The target is a DUF6950 domain-containing protein from Rhodobacterales.

Target sequence: MTPVVRLPHWRSALSKCIEEALQRPFEWGQHDCALFAADAVLAMTGVDPAEGWRGRYSTPRGAIRVLRQDGHDDHIAYAEGYLPEVHPARAAMGDIMVVETPEGAALGVVTGAVVAVPGDDGLRFVSRILAFRAFHVPFAGEVV

Starting minibinder: MSKEEKESSAVYLAGKVIIFREMLKNPKYGLSEEQKRVIKRAIKYIKKYITPEHLEKAKKILNQ

Co-folded model of the target and the binder:
Amino acid sequence: MTPVVRLPHWRSALSKCIEEALQRPFEWGQHDCALFAADAVLAMTGVDPAEGWRGRYSTPRGAIRVLRQDGHDDHIAYAEGYLPEVHPARAAMGDIMVVETPEGAALGVVTGAVVAVPGDDGLRFVSRILAFRAFHVPFAGEVV
Amino acid sequence: MSKEEKESSAVYLAGKVIIFREMLKNPKYGLSEEQKRVIKRAIKYIKKYITPEHLEKAKKILNQ
């Protein structure tokens, strides 16, 4: 398996990924919190953690079913499976965090002081104070 | 994470619970009903990962 590590141009790739999602509507199986996090990881690293389940569901129940077939209890457990968890205070641009939203705990992409999370009509930017677990996208050569 | 890092993370999150409880209690923050619901849910989520000892450590840190 190819290690999940950032490519040299990961910053511009991440920026493009966020820009393309700014007004993209939420859609289970095409653009949701797990798939947006996977899109960001793919953009930064060239490795698609969602390759096996993109487009295989269209409902929240379907998402859980697909993830459980792959051995993961939920979307957070799935992220835990491909990224190392780190202290939430150490999360930086490009890392993935668990964020509390009105709809429940979601994965989001750290941009700095805020975390980007898909919403109905585009990205929402949630304060990091509402972010509680962090999954680090490693740099090349980093010991994590 | 190491055991030490997990402990540090738990104390860090306990600090957020203390802050969130103050935000819910003090009307000066002007929270909407939706914001209050999110904060209450965040407290519930965090409490799965912390103990009363973590809260006591966090209180000491915040009072420095």
């Amino acid at each position: 398996m190819t290690p999940v590590v950032r490519l040299p141009h990961w910053r511009s790739a991440l920026s493009k990924c966020i820009e393309e999602a700014l007004q993209r509507p939420f859609e289970w199986g095409q653009h949701d919190c797990a798939l947006f996090a996977a899109d960001a990881v793919l953009a930064m690293t060239g490795v698609d953690p969602a390759e096996g389940w993109r487009g295989r569901y269209s409902t929240p129940r379907g998402a859980i079913r697909v993830l459980r077939q792959d051995g993961h209890d939920d979307h957070i457990a799935y992220a835990e499976g491909y990224l190392p968890e780190v202290h939430p205070a150490r999360a930086a641009m490009g890392d993935i965090m668990v964020v509390e939203t009105p709809e429940g705990a979601a994965l989001g992409v750290v941009t700095g002081a805020v975390v980007a999370v898909p919403g109905d009509d585009g990205l929402r930017f949630v304060s990091r104070i509402l972010a509680f677990r962090a999954f680090h996208v490693p740099f090349a050569g980093e010991v994590v | 994470m190491s055991k030490e890092e997990k402990e540090s993370s738990a104390v860090y999150l306990a600090g957020k619970v203390i802050i969130f409880r103050e935000m819910l209690k003090n009307p000066k923050y002007g929270l909407s009903e939706e914001q209050k619901r999110v904060i209450k849910r965040a407290i519930k989520y965090i409490k799965k990962y912390i103990t009363p000892e973590h809260l006591e450590k966090a209180k000491k840190i915040l009072n420095q």

All structures and outcomes here are computational predictions, not laboratory measurements.

## Round 1: position 1

With lysine in place of Met1, the binder scores far below the starting design. The methionine, in the N-terminal loop, rests against target Glu85, Val86 and His87. The variant cannot be placed reliably on the target, so a charged side chain may be a poor substitute for that nonpolar contact. The starting design remains the parent.

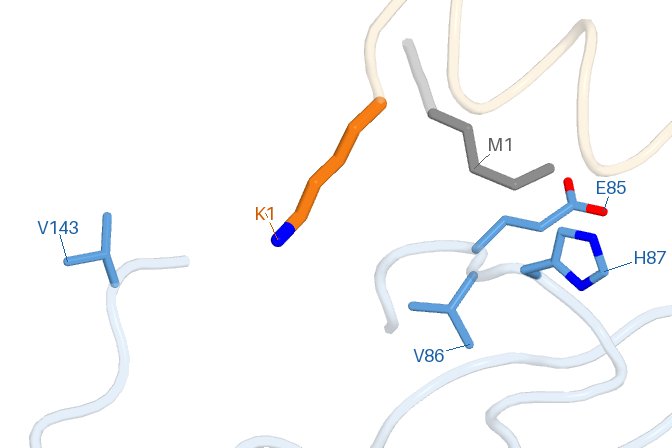
Lysine in place of Met1 near target Glu85, Val86 and His87, with the old side chain gray, the new one orange and target residues blue. Only one of the repeated predictions is pictured each time, with dashes for its possible hydrogen bonds; only those that persist from model to model count as bonds in the text.

## Round 2: position 46

Alanine in place of Ile46 causes a large predicted loss and is dropped. The isoleucine reaches from the binder's second helix to target Phe132. No dependable complex is modelled with alanine, which is probably too short to cover the aromatic ring.

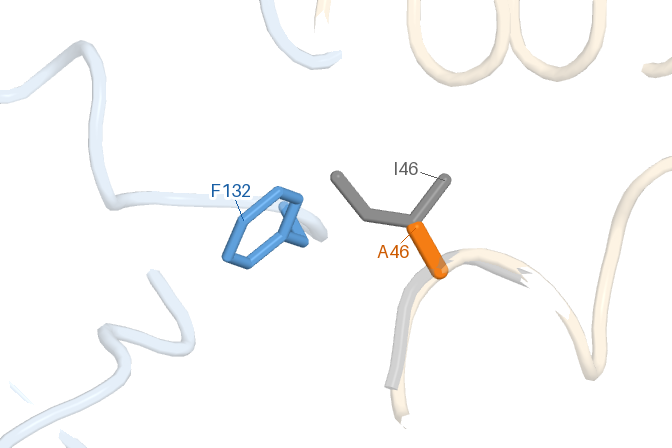
Alanine in place of Ile46, beside target Phe132.

## Round 3: positions 8, 9 and 49

With glutamate in place of Ser8, isoleucine in place of Ser9 and lysine in place of Tyr49, predicted affinity decreases sharply. In the parent, both serines hydrogen-bond to target His87, Ser9 through its backbone, while Tyr49 lies against target Arg133. The variant's placement is uncertain, and the loss cannot be assigned to one mutation. None is kept.

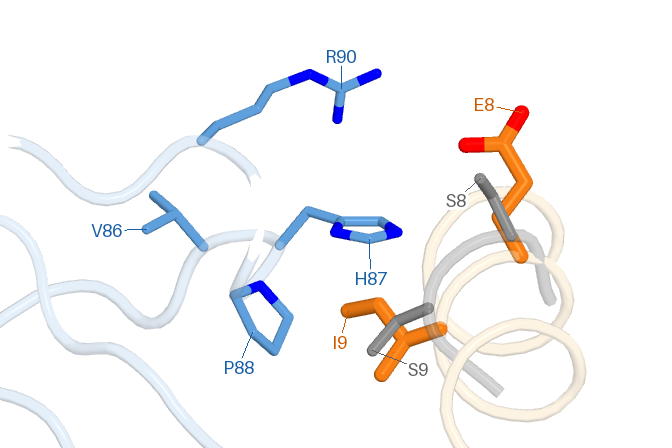
Isoleucine in place of Ser9 and glutamate in place of Ser8, with target Val86, His87, Pro88 and Arg90.

## Round 4: positions 9, 20 and 49

The design with valine in place of Ser9, leucine in place of Phe20 and arginine in place of Tyr49 is expected to be a much stronger binder. Position 9 gives up its hydrogen bond but stays against target His87 and adds Pro88, a reasonable neighbor for a small hydrophobic group. Leu20 touches only target Ile129, where phenylalanine also reaches Leu130 and Phe132. Arg49 has no consistent partner, unlike the tyrosine against target Arg133.

Elsewhere, binder Ile19 and Val38 pick up target Ile129 and Thr101, respectively, while binder Met1 and Tyr45 lose target His87 and Val98. Better nonpolar fit may contribute, but no single mutation can be credited. All three enter the new parent.

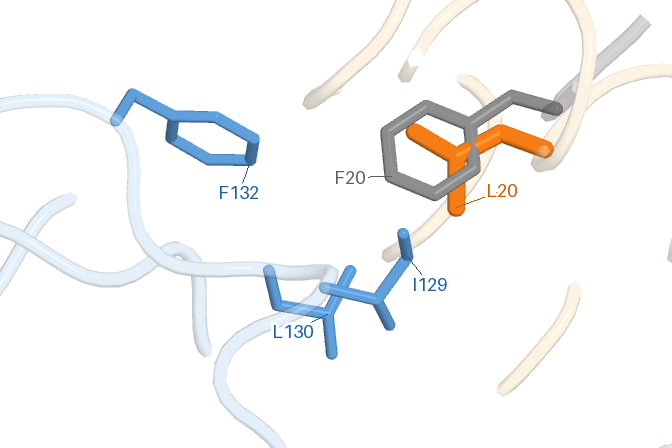
Leucine in place of Phe20, with target Ile129, Leu130 and Phe132.

## Round 5: positions 5, 12 and 38

With lysine in place of Glu5, histidine in place of Tyr12 and alanine in place of Val38, predicted binding is greatly reduced. The parent's Glu5 forms a salt bridge with target Arg90, its Tyr12 covers target His87, Pro88 and Ala89, and its Val38 meets target Glu100, Thr101, Pro102 and Leu130. No clear binding mode emerges for the variant. Charge reversal and smaller side chains could each contribute, and the parent stands.

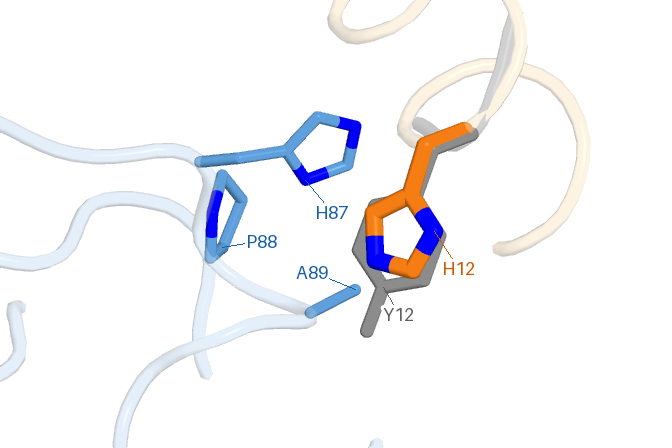
Histidine in place of Tyr12, overlaid on the parent's pose beside target His87, Pro88 and Ala89.

## Round 6: positions 5, 16 and 20

Histidine in place of Glu5, valine in place of Lys16 and tyrosine in place of Leu20 together score far below the parent. Binder Lys16 hydrogen-bonds to the backbone of target Arg128, Ile129 and Ala131, which a valine side chain cannot do. The salt bridge to target Arg90 and the leucine's contact with target Ile129 are also at stake. The modelled complex is unreliable, the causes remain entangled, and the set is discarded.

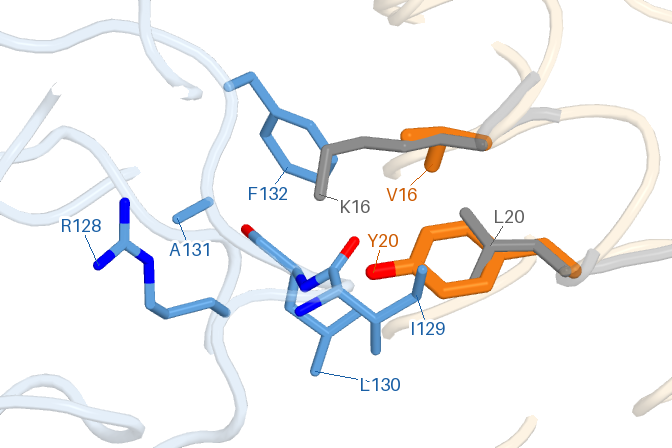
Valine in place of Lys16 and tyrosine in place of Leu20, overlaid on the parent's pose with target Arg128 through Phe132.

## Round 7: position 13

Glycine in place of Leu13 brings a large predicted loss. The leucine presses against target Phe132 from the first helix, whereas glycine makes no lasting contact. Target Ile129 also loses its hydrogen bond from binder Lys16 and its contact with binder Leu20. Removing the side chain plausibly leaves a gap and loosens the helix, so Leu13 stays.

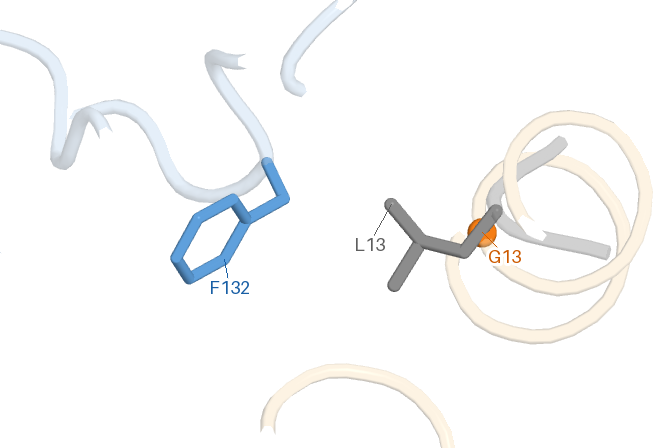
Glycine in place of Leu13, beside target Phe132.

## Round 8: position 38

With glutamate in place of Val38, the design is expected to be a much weaker binder. The valine sits among target Glu100, Thr101, Pro102 and Leu130. A carboxylate here would likely be partly buried and repelled by target Glu100, though the variant's position is too uncertain to show this. Valine is retained.

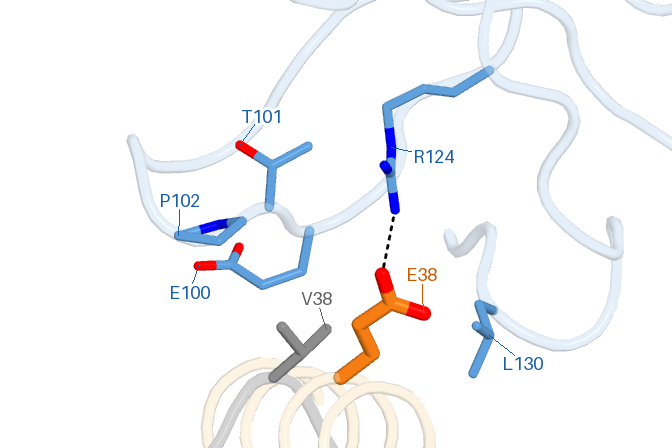
Glutamate in place of Val38, with target Glu100, Thr101, Pro102 and Leu130.

## Round 9: position 5

Arginine in place of Glu5 decreases predicted affinity steeply. The salt bridge to target Arg90 disappears, and the new arginine finds no stable partner. This isolated charge reversal suggests that the acid matters, consistent with the lysine and histidine variants in rounds 5 and 6. The parent keeps Glu5.

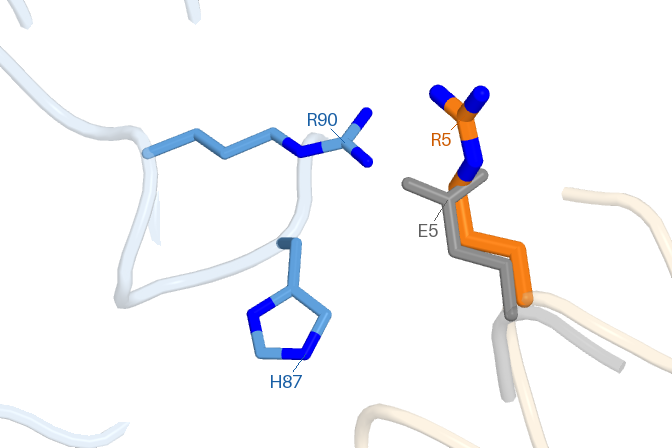
Arginine in place of Glu5, with target His87 and Arg90.

## Round 10: position 45

With isoleucine in place of Tyr45, predicted binding is improved. Both side chains lie against target Phe132, so the contacts alone do not explain the gain. A compact aliphatic group may fit beside the ring more comfortably than a bulky phenol. Ile45 is carried forward.

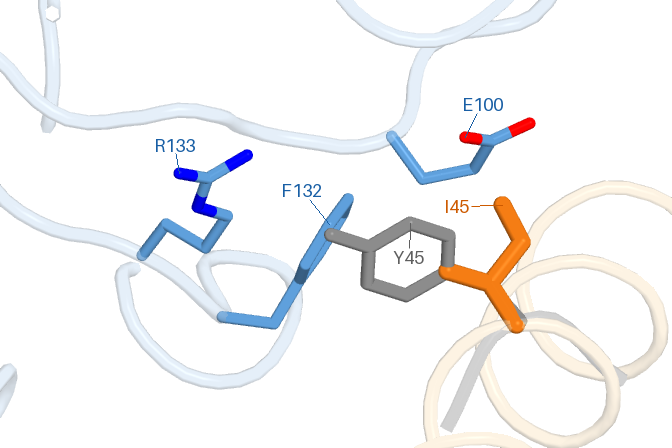
Isoleucine in place of Tyr45, with target Glu100, Phe132 and Arg133.

## Round 11: position 38

Methionine in place of Val38 scores far below the new parent. It still meets target Glu100, Thr101 and Pro102 but loses Leu130. Binder Glu34 also parts from target Pro102, and binder Ala42 from target Glu100. Hydrophobicity alone seems insufficient here, and the longer chain may disturb the seating of the second helix. Val38 stays.

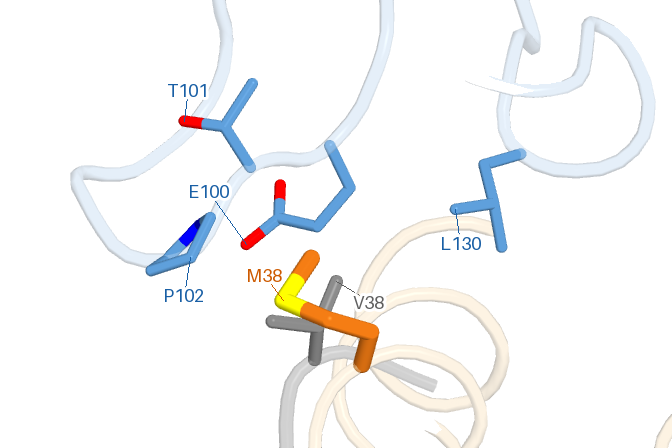
Methionine in place of Val38, with target Glu100, Thr101, Pro102 and Leu130.

## Round 12: positions 9, 20 and 49

Serine in place of Val9, phenylalanine in place of Leu20 and tyrosine in place of Arg49 produce a large predicted loss. In the parent, Val9 touches target His87 and Pro88, Leu20 touches target Ile129, and Arg49 now lies against target Arg133 despite their like charges. Restoring the original residues leaves no convincing complex. This supports the round 4 trio as a group, now alongside Ile45, and the parent is unchanged.

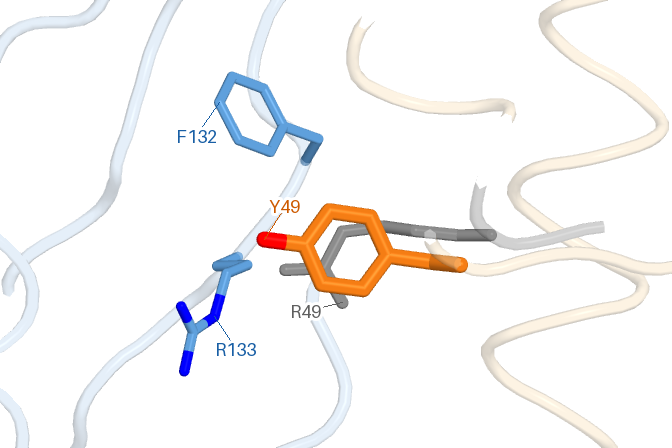
Tyrosine in place of Arg49, with target Phe132 and Arg133.

## Round 13: position 8

Alanine in place of Ser8 sharply reduces predicted binding. The serine hydrogen-bonds to target His87, and the variant has no well-defined docking position. Since alanine lacks only the hydroxyl and generally suits helices, the missing hydrogen bond is the likely cause. Ser8 is kept.

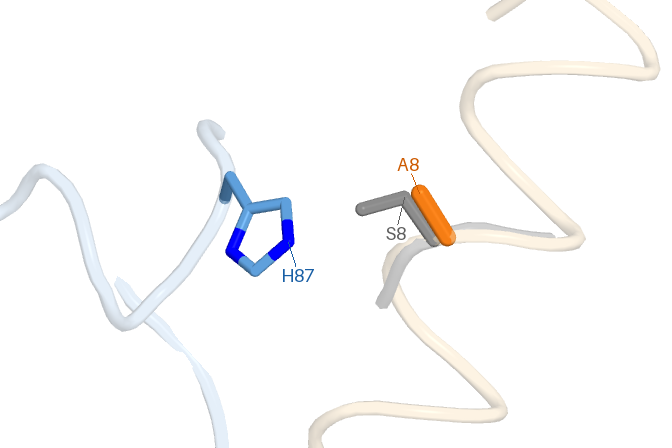
Alanine in place of Ser8, overlaid on the parent's pose beside target His87.

## Round 14: position 42

Leucine in place of Ala42 increases predicted affinity. In the parent, alanine reaches only target Glu100. Leucine keeps that contact and extends to target Leu130 and Phe132, apparently filling spare room over this hydrophobic patch. Leu42 joins the parent.

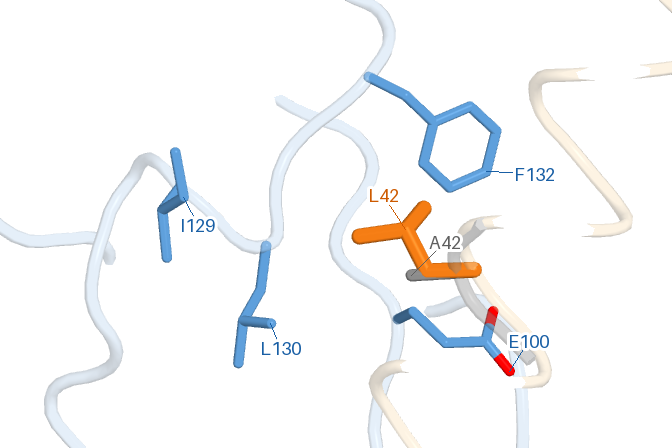
Leucine in place of Ala42, with target Glu100, Ile129, Leu130 and Phe132.

## Round 15: positions 12, 19 and 45

The variant with phenylalanine in place of Tyr12, histidine in place of Ile19 and methionine in place of Ile45 scores below the parent. Phe12 still covers target His87, Pro88 and Ala89, and Met45 still meets target Phe132. His19 rests against target Ile129, which the isoleucine only grazes. These contacts offer no clear reason for the loss, and none of the mutations is adopted.

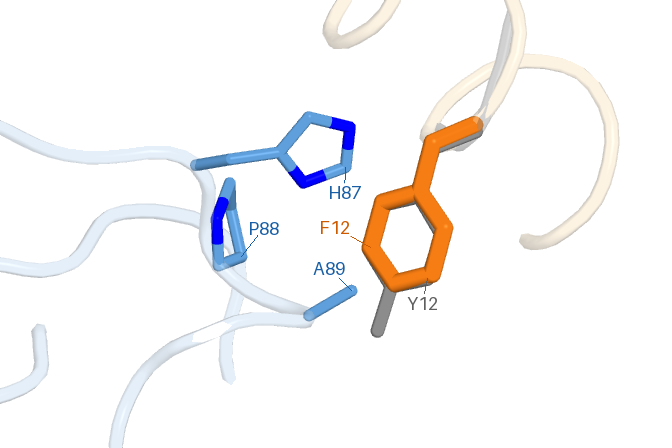
Phenylalanine in place of Tyr12, with target His87, Pro88 and Ala89.

## Round 16: position 42

With aspartate in place of Leu42, the design is expected to be a far weaker binder. Leucine spans target Glu100, Leu130 and Phe132, while the variant yields no trustworthy arrangement. A short acid probably sacrifices the hydrophobic contacts and brings negative charge close to target Glu100. Leu42 remains.

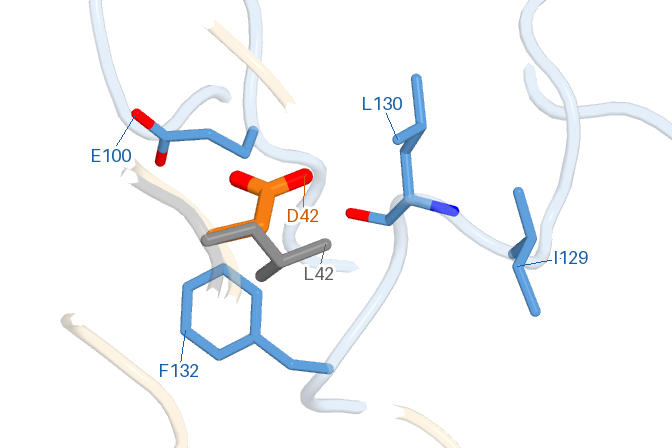
Aspartate in place of Leu42, overlaid on the parent's pose with target Glu100, Ile129, Leu130 and Phe132.

## Round 17: positions 16, 38 and 41

Valine in place of Lys16, asparagine in place of Val38 and asparagine in place of Arg41 give a large predicted loss. The parent's Lys16 hydrogen-bonds to the target backbone at Arg128, Ile129 and Ala131, and its Val38 sits against target Glu100 through Pro102. Binder Arg41 forms a salt bridge with target Glu100 and hydrogen-bonds to the backbone of Thr101 and Pro102. The variant cannot be positioned with confidence. Anchors on both helices are probably disrupted, in unknown proportions, and the parent stands.

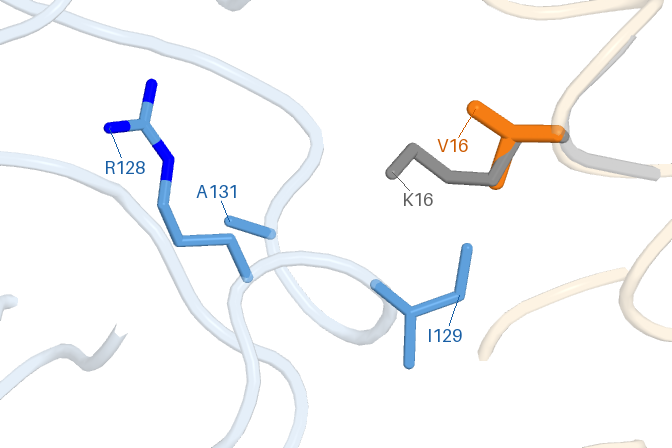
Valine in place of Lys16, overlaid on the parent's pose with target Arg128, Ile129 and Ala131.

## Final design

The best design comes from round 14 and scores far above the start, with a confidently predicted interface. It carries valine in place of Ser9, leucine in place of Phe20, leucine in place of Ala42, isoleucine in place of Tyr45 and arginine in place of Tyr49.

Final sequence: MSKEEKESVAVYLAGKVIILREMLKNPKYGLSEEQKRVIKRLIKIIKKRITPEHLEKAKKILNQ

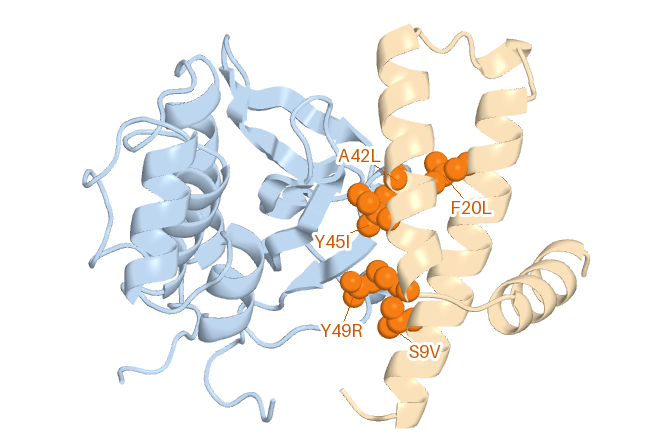
The whole final complex, with the target pale blue, the binder pale orange and side chains that differ from the start as orange spheres.

## What the predictions favor

The predictions favor aliphatic side chains around target Phe132, supplied by binder Leu13, Leu42 and Ile45, with Leu42 also reaching target Leu130. Size preferences are local: leucine scores above alanine at binder position 42, but valine scores far above methionine at 38. Binder Val9, Leu20 and Arg49 are favored as a set.

The favored polar contacts are an acid at binder position 5 for target Arg90 and a serine hydroxyl at 8 for target His87. Binder Lys16 and Arg41 bond to the target backbone, Arg41 also pairs with target Glu100, and binder Tyr12 covers target His87 through Ala89, although these three are tested only in combinations.

The predictions argue against acids at binder positions 38 and 42 near target Glu100, positive charge at 5, lysine in place of Met1, and stripping the binder's Leu13 or Ile46 down to a minimal residue.